# Shaping a helical minibinder to a DUF2344 protein

The target is a DUF2344 domain-containing protein from a Synergistaceae bacterium, and the sequence shown may be a single domain of it. The binder has 77 residues. All structures and binding effects described here are inferred by computation, not observed.

Target: MFRIRIIFKKSGWITHLNHMDLPNLFSRAAKRAGLEQEYTQGYSPRPRTSFGPPLAIGVTGENEPAEFWFANWDENSQNKWNDNLPEGIKILRSAEVEGPVLSQSCNAAVYEIQKTDKELPELALNVLEEMIEKEAILYQSSFQSGLIILTIGRVERCSAGKMVRTLQENEFCSGWSDLRIVRRIVGSWDSKTNSVLSVI

Starting binder: MSEEEEEEIRRRFQSETNSAIMEAHNLFADGKITKEESNKKRKEGLKEVVEKYKKYASVFEKIGYPKEQFAQLLRKL

Folding the sequences together gives this model.
Amino acid sequence: MFRIRIIFKKSGWITHLNHMDLPNLFSRAAKRAGLEQEYTQGYSPRPRTSFGPPLAIGVTGENEPAEFWFANWDENSQNKWNDNLPEGIKILRSAEVEGPVLSQSCNAAVYEIQKTDKELPELALNVLEEMIEKEAILYQSSFQSGLIILTIGRVERCSAGKMVRTLQENEFCSGWSDLRIVRRIVGSWDSKTNSVLSVI
Amino acid sequence: MSEEEEEEIRRRFQSETNSAIMEAHNLFADGKITKEESNKKRKEGLKEVVEKYKKYASVFEKIGYPKEQFAQLLRKL
């Protein structure tokens, strides 16, 4: 039995696919690629999977984590799996892993936020910082030429939707329609390097 | 229109968009259609969902449902 952790990208039109459908999407592609998954126990067994914190609809995920358990795995498996995934979903890296469950390593994330048609003012960062400090943990923030980058801990407490509502309520955008949001990485915060470490 | 009704429209759009994507993918994954046929089926299905729901564009703008995400979906079709 191989416990495989992946890092994948979700971009383009596939960002409209609900995060909750990703386990089925990946698992059916894996089966077509000749990968045999371990199933859960119980009345309605399902392929065993684990995913990072939910990725809001419309947010690009650049380095999203997931785990799968296979009876078979070799050096060609990632490419075969990718060949059966739809446009916009791509496995970037894979590794056999041991140790604690994925969720224990998924406590922080880096988000990138900008407007699509003009620059956000620096004041927009200030309102996001205040919201994040109330709801979660703000490790780092930066602003450069309308681009906001946020490093957030207890990431499950601060969704992209909440960020959008905060900006909208403070009149920095009309809503999701004005914004481009990217989740750059999900992983664990490392205070020694002041960075979010990849789960692989 | 009430906030509950607007949310229901959003949920239906999301559900139908998901169904269009997953139906095409599952047929391909089950070996029933080719990858090219799956891509075509997905595009046709998404186009149908967009056409069905474009009369609600003002609802999406009001409730903050992402106009850019909606436009992105259209540009990919």

The site is largely helical. On the target, it runs from aromatic W13 and H16, past nonpolar L17 and L25 and acidic D21, to basic R28 and R32. Nearby lie I57, the stretch from D83 to E87, and a loop bearing W176 and S177. The starting binder, our first lead, engages the site mainly through its first and fourth helices.

## 1. N18D

N18D in the binder, compared with the current lead, produces tighter predicted binding. The first-helix aspartate still touches target L17 and hydrogen-bonds to the backbone of target N18, but a hydrogen bond to target D21 gives way to an unfavorable meeting of like charges. Binder Q14 gains a bond to the target H16 backbone, which may compensate. N18D is carried forward.

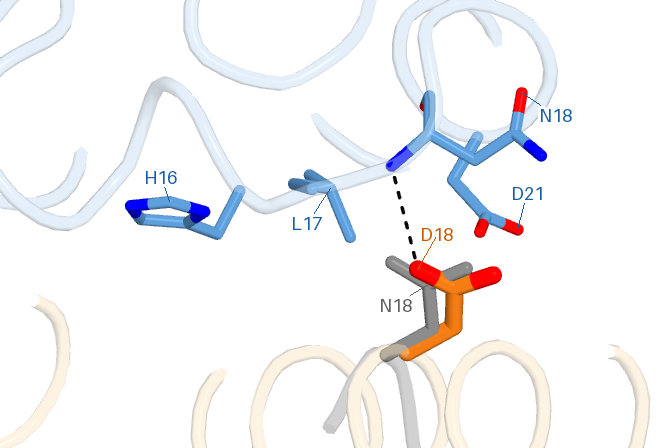
Binder N18D with target H16, L17, N18 and D21, showing the old side chain in gray, the new in orange and target residues in blue. Only one of the repeated predictions is pictured each time, with dashes for its possible hydrogen bonds; the text goes by what most predictions agree on, which may be fewer bonds.

## 2. N26D and L73Y

Between the current lead and the N26D/L73Y mutant, the lead is predicted to be by far the better binder. Binder D26 turns a hydrogen bond with target R28 into a salt bridge. In the fourth helix, where leucine only grazed target W13, tyrosine lies against target G12, W13 and H16. These apparent gains do not explain the decline, and both replacements are dropped.

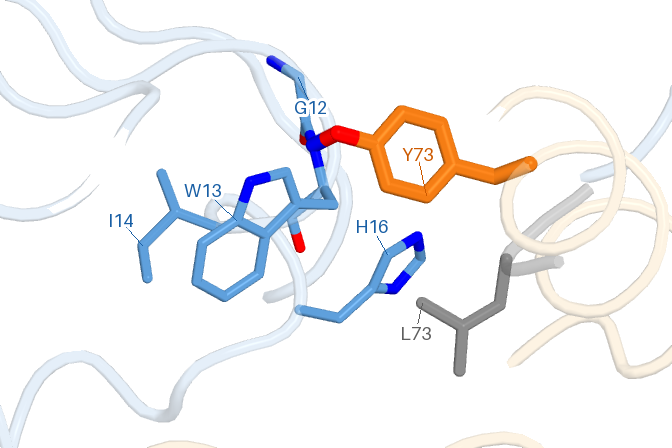
Binder L73Y with target G12, W13, I14 and H16.

## 3. T17V and L73K

With T17V and L73K on the binder, predicted binding goes up. Valine, like threonine before it, only brushes target H16. Lysine rests against target W13 and hydrogen-bonds to target T15 and H16, plausibly because it combines a long hydrocarbon stem with a polar tip. The credit cannot be divided, and both replacements join the lead.

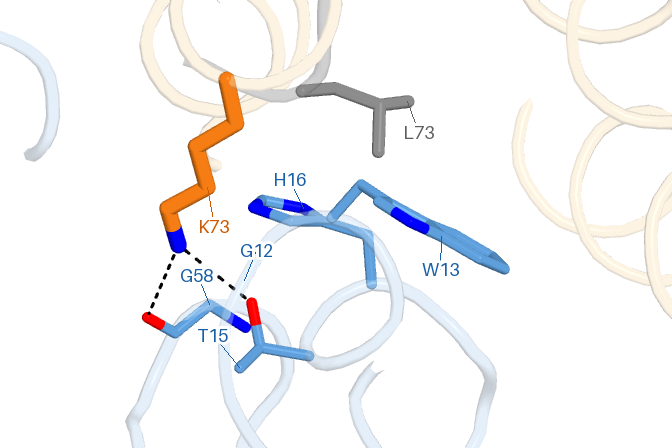
Binder L73K with target G12, W13, T15, H16 and G58, the old binder superimposed on the new pose.

## 4. D18F and N26E

The D18F/N26E mutant performs far worse than the current lead in prediction. Phenylalanine spreads across the target from L17 to R28 but cannot hydrogen-bond to the target N18 backbone. Glutamate forms salt bridges with target R28 and R32. The binder moves, and its I21 leaves target L17, suggesting that the new contacts come at the expense of the overall fit. Neither replacement is kept.

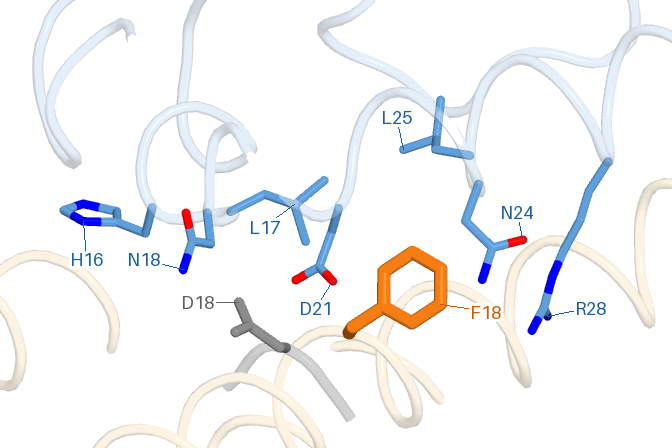
Binder D18F with target H16, L17, N18, D21, N24, L25 and R28.

## 5. K35E

K35E produces much looser predicted binding than the current lead. The second-helix lysine hydrogen-bonds to the backbone of target D83, whereas glutamate finds no lasting partner. The binder repositions, and its F28 loses target R32. This edge of the site probably needs a donor for its backbone carbonyls, a role a carboxylate cannot fill. Lysine stays.

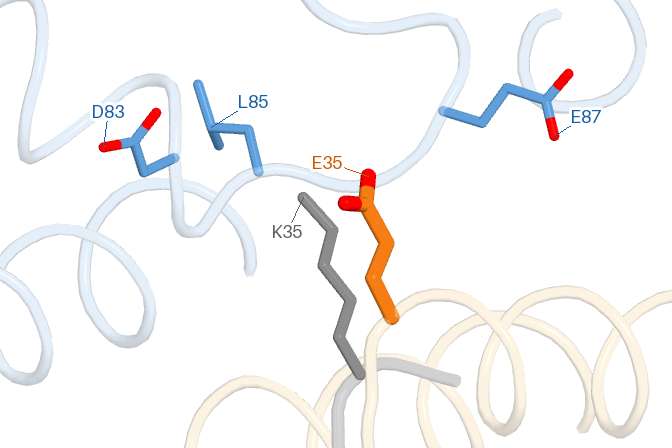
Binder K35E with target D83, L85 and E87.

## 6. Y65M

Of the current lead and the Y65M mutant, the better predicted binder is the lead. This loop position has only marginal contacts: target I57 and W176 for tyrosine, W176 and S177 for methionine. Yet binder P66 loses target H16, and binder K73 its bond to target T15. The ring may help position its neighbors, and it is retained.

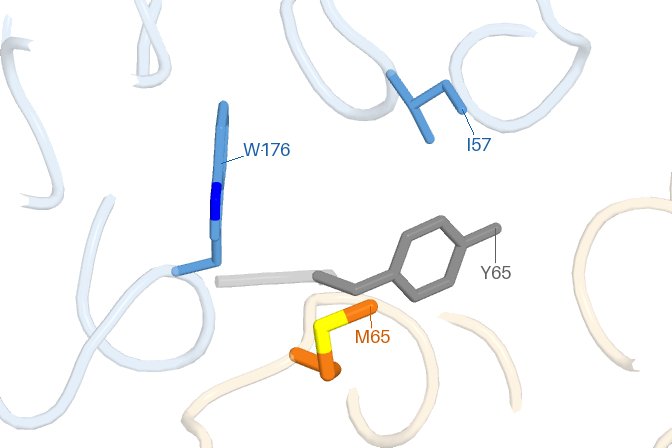
Binder Y65M with target I57 and W176.

## 7. F70L and L77E

F70L and L77E together raise predicted binding over the current lead. The smaller leucine preserves the fourth helix's contact with target W13 and H16, and binder P66 gains a backbone hydrogen bond to H16, perhaps through closer seating. At the binder's C-terminus, glutamate gives up contact with target W13 and approaches like-charged target E87, which suggests no benefit in itself. Both are carried forward.

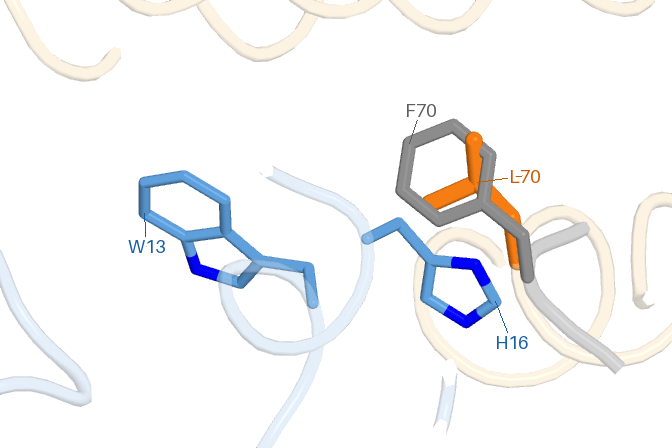
Binder F70L with target W13 and H16.

## 8. D18N and L70F

The D18N/L70F mutant, which restores two starting residues, is predicted to fare far worse than the current lead. Asparagine removes the repulsion with target D21 but loses target L17, while phenylalanine touches target H16 without W13. Binder Q14 also loses its bond to the target H16 backbone. The lead keeps D18 and L70, though their separate contributions here are unresolved.

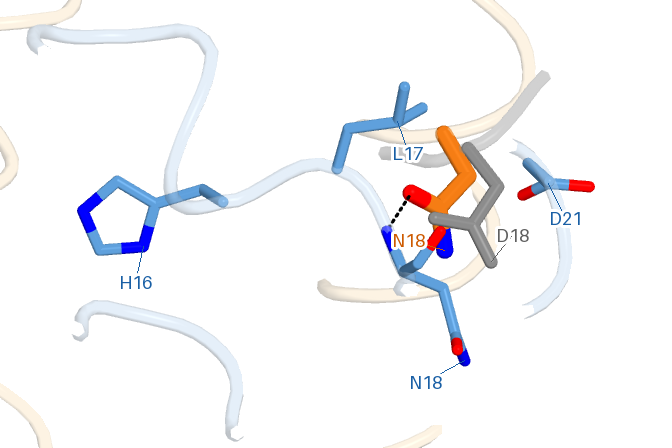
Binder D18N with target H16, L17, N18 and D21.

## 9. K35R and K62L

K35R with K62L produces looser predicted binding than the current lead. Arginine reproduces lysine's hydrogen bonds to the backbone of target D83 and L85. Third-helix position 62 only skims target Q168 with either side chain. Binder P66 loses its bond to target H16, but the local contacts offer no clear cause. Both lysines remain.

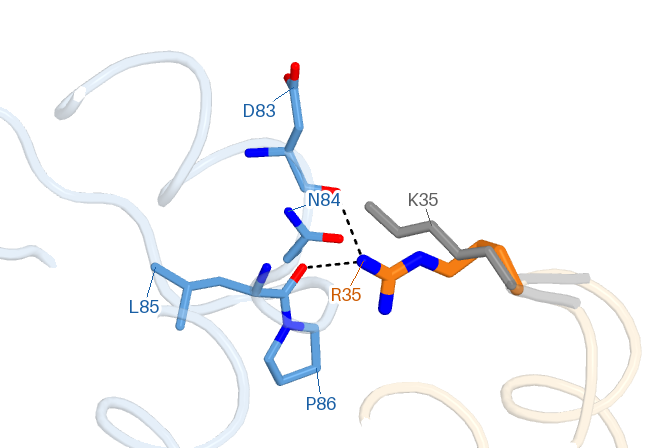
Binder K35R with target D83, N84, L85 and P86.

## 10. Y65R and Q69F

Between the current lead and the Y65R/Q69F mutant, prediction strongly favors the lead. Arginine only brushes target S177. Fourth-helix Q69 hydrogen-bonds to the backbone of target W176 and L179, which phenylalanine cannot do, and the ring lies against target H16 instead. Binder E61 and G64 also lose bonds to target S177 and W176, so the grip on this loop appears to unravel. The pair is discarded.

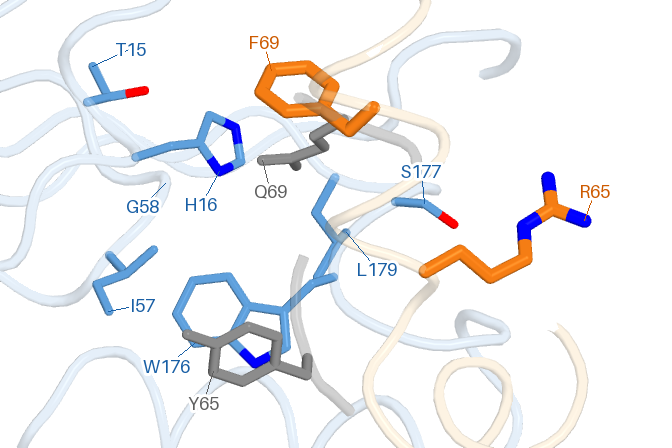
Binder Q69F and Y65R with target T15, H16, I57, G58, W176, S177 and L179.

## 11. Q69N

With Q69N on the binder, predicted binding is essentially flat. The shorter amide no longer bonds to target L179 but still touches target W176 and bonds to its backbone. That attachment seems sufficient. The lead keeps glutamine.

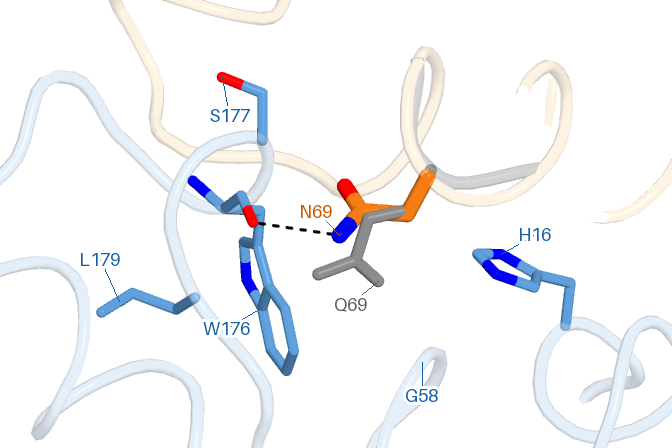
Binder Q69N with target H16, G58, W176, S177 and L179.

## 12. D18Q and Q69W

The D18Q/Q69W mutant performs far below the current lead in prediction. Glutamine hydrogen-bonds to target D21 in place of the target N18 backbone, and binder Q14 loses its bond to target H16. Tryptophan abandons target W176 and L179 for W13. Each replacement forfeits backbone bonding, so either could be responsible, and neither is kept.

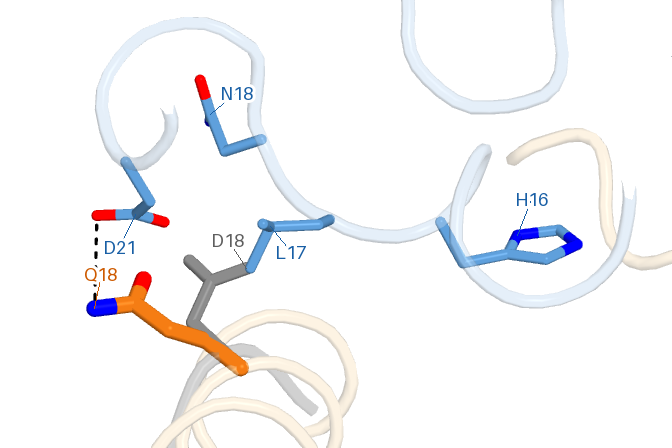
Binder D18Q with target H16, L17, N18 and D21.

## 13. I21F

I21F produces looser predicted binding than the current lead. The first-helix isoleucine sits against target W13 and L17, and phenylalanine adds target I14. However, binder L70 loses target W13 and binder K73 loses target G12, suggesting that the larger ring crowds a shared patch. Isoleucine stays.

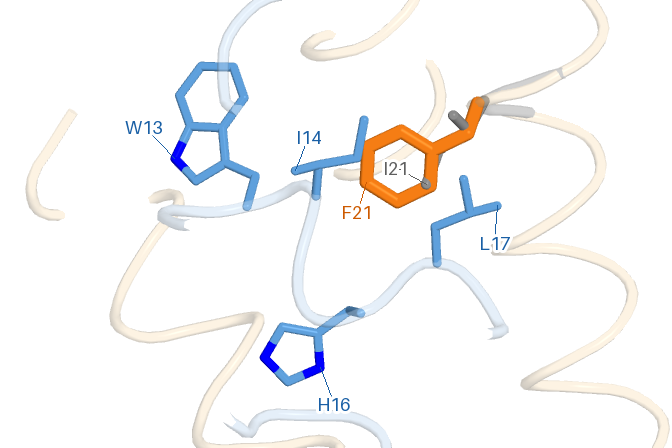
Binder I21F with target W13, I14, H16 and L17.

## 14. E77S

Of the current lead and the E77S mutant, the lead is the better predicted binder. Serine removes the like-charge approach to target E87 and grazes target W13, while binder D18 loses some contact with target N18. These changes do not readily account for the preference. Glutamate is retained.

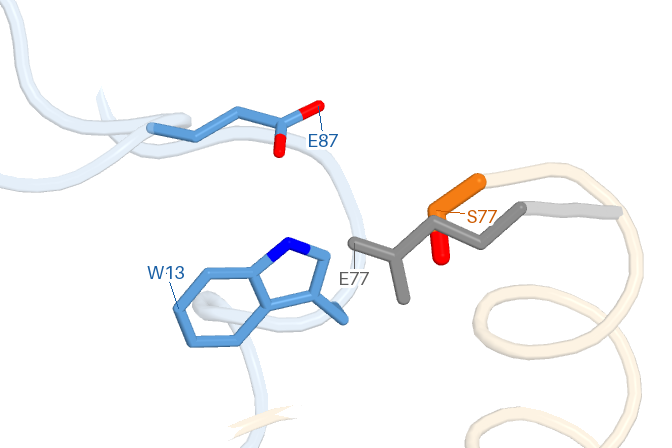
Binder E77S with target W13 and E87.

## 15. F28E

With F28E on the binder, predicted binding falls steeply. The first-helix phenylalanine lies against target R32 and N84, and its backbone hydrogen-bonds to R32. Glutamate makes no persistent contact despite the nearby arginine, and binder K35 loses its bond to target D83. The ring's broad surface probably steadies this end of the interface, and it stays.

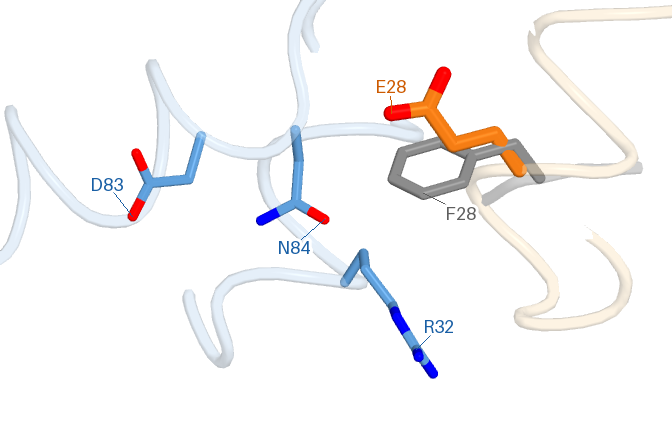
Binder F28E with target R32, D83 and N84.

## What the target asks of a binder

The best design overall is mutant 7, carrying T17V, N18D, F70L, L73K and L77E. It is predicted to bind far better than the starting binder, with a confidently modelled interface.

Final binder: MSEEEEEEIRRRFQSEVDSAIMEAHNLFADGKITKEESNKKRKEGLKEVVEKYKKYASVFEKIGYPKEQLAQKLRKE

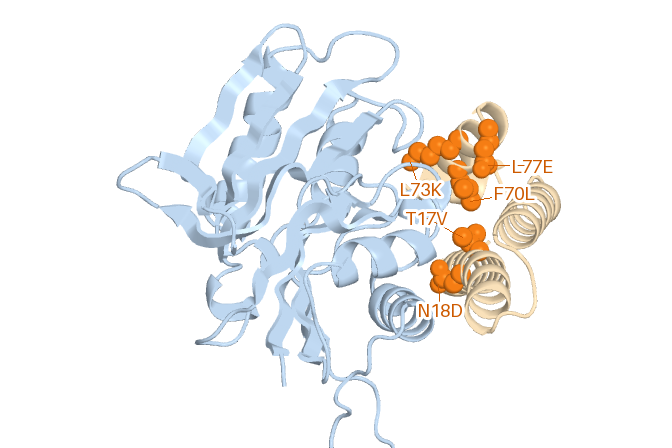
The final complex, with the target in pale blue, the binder in pale orange and side chains that differ from the start as orange spheres.

Around target W13, H16 and L17, the predictions favor moderately sized aliphatic side chains, with isoleucine at binder position 21 and, on paired evidence, valine at 17 and leucine at 70. Lysine at 73, also never tested alone, adds hydrogen bonds beside this patch. The binder's aromatic rings are best kept at 28, against target R32 and N84, and at 65.

Exposed target backbone supplies the other anchors. The predictions favor binder aspartate at 18 for target N18, lysine at 35 for target D83 and L85, and either amide at 69 for target W176.

They disfavor acids at binder positions 28 and 35 and added bulk at 21. Mutants with aromatics at 18, 69 or 73, or acids at 26, also fare poorly, though each carries a second replacement. Charge pairing alone is an unreliable guide: new salt bridges to target R28 accompany large predicted losses, while binder D18 and E77 are preferred despite their acidic neighbors on the target.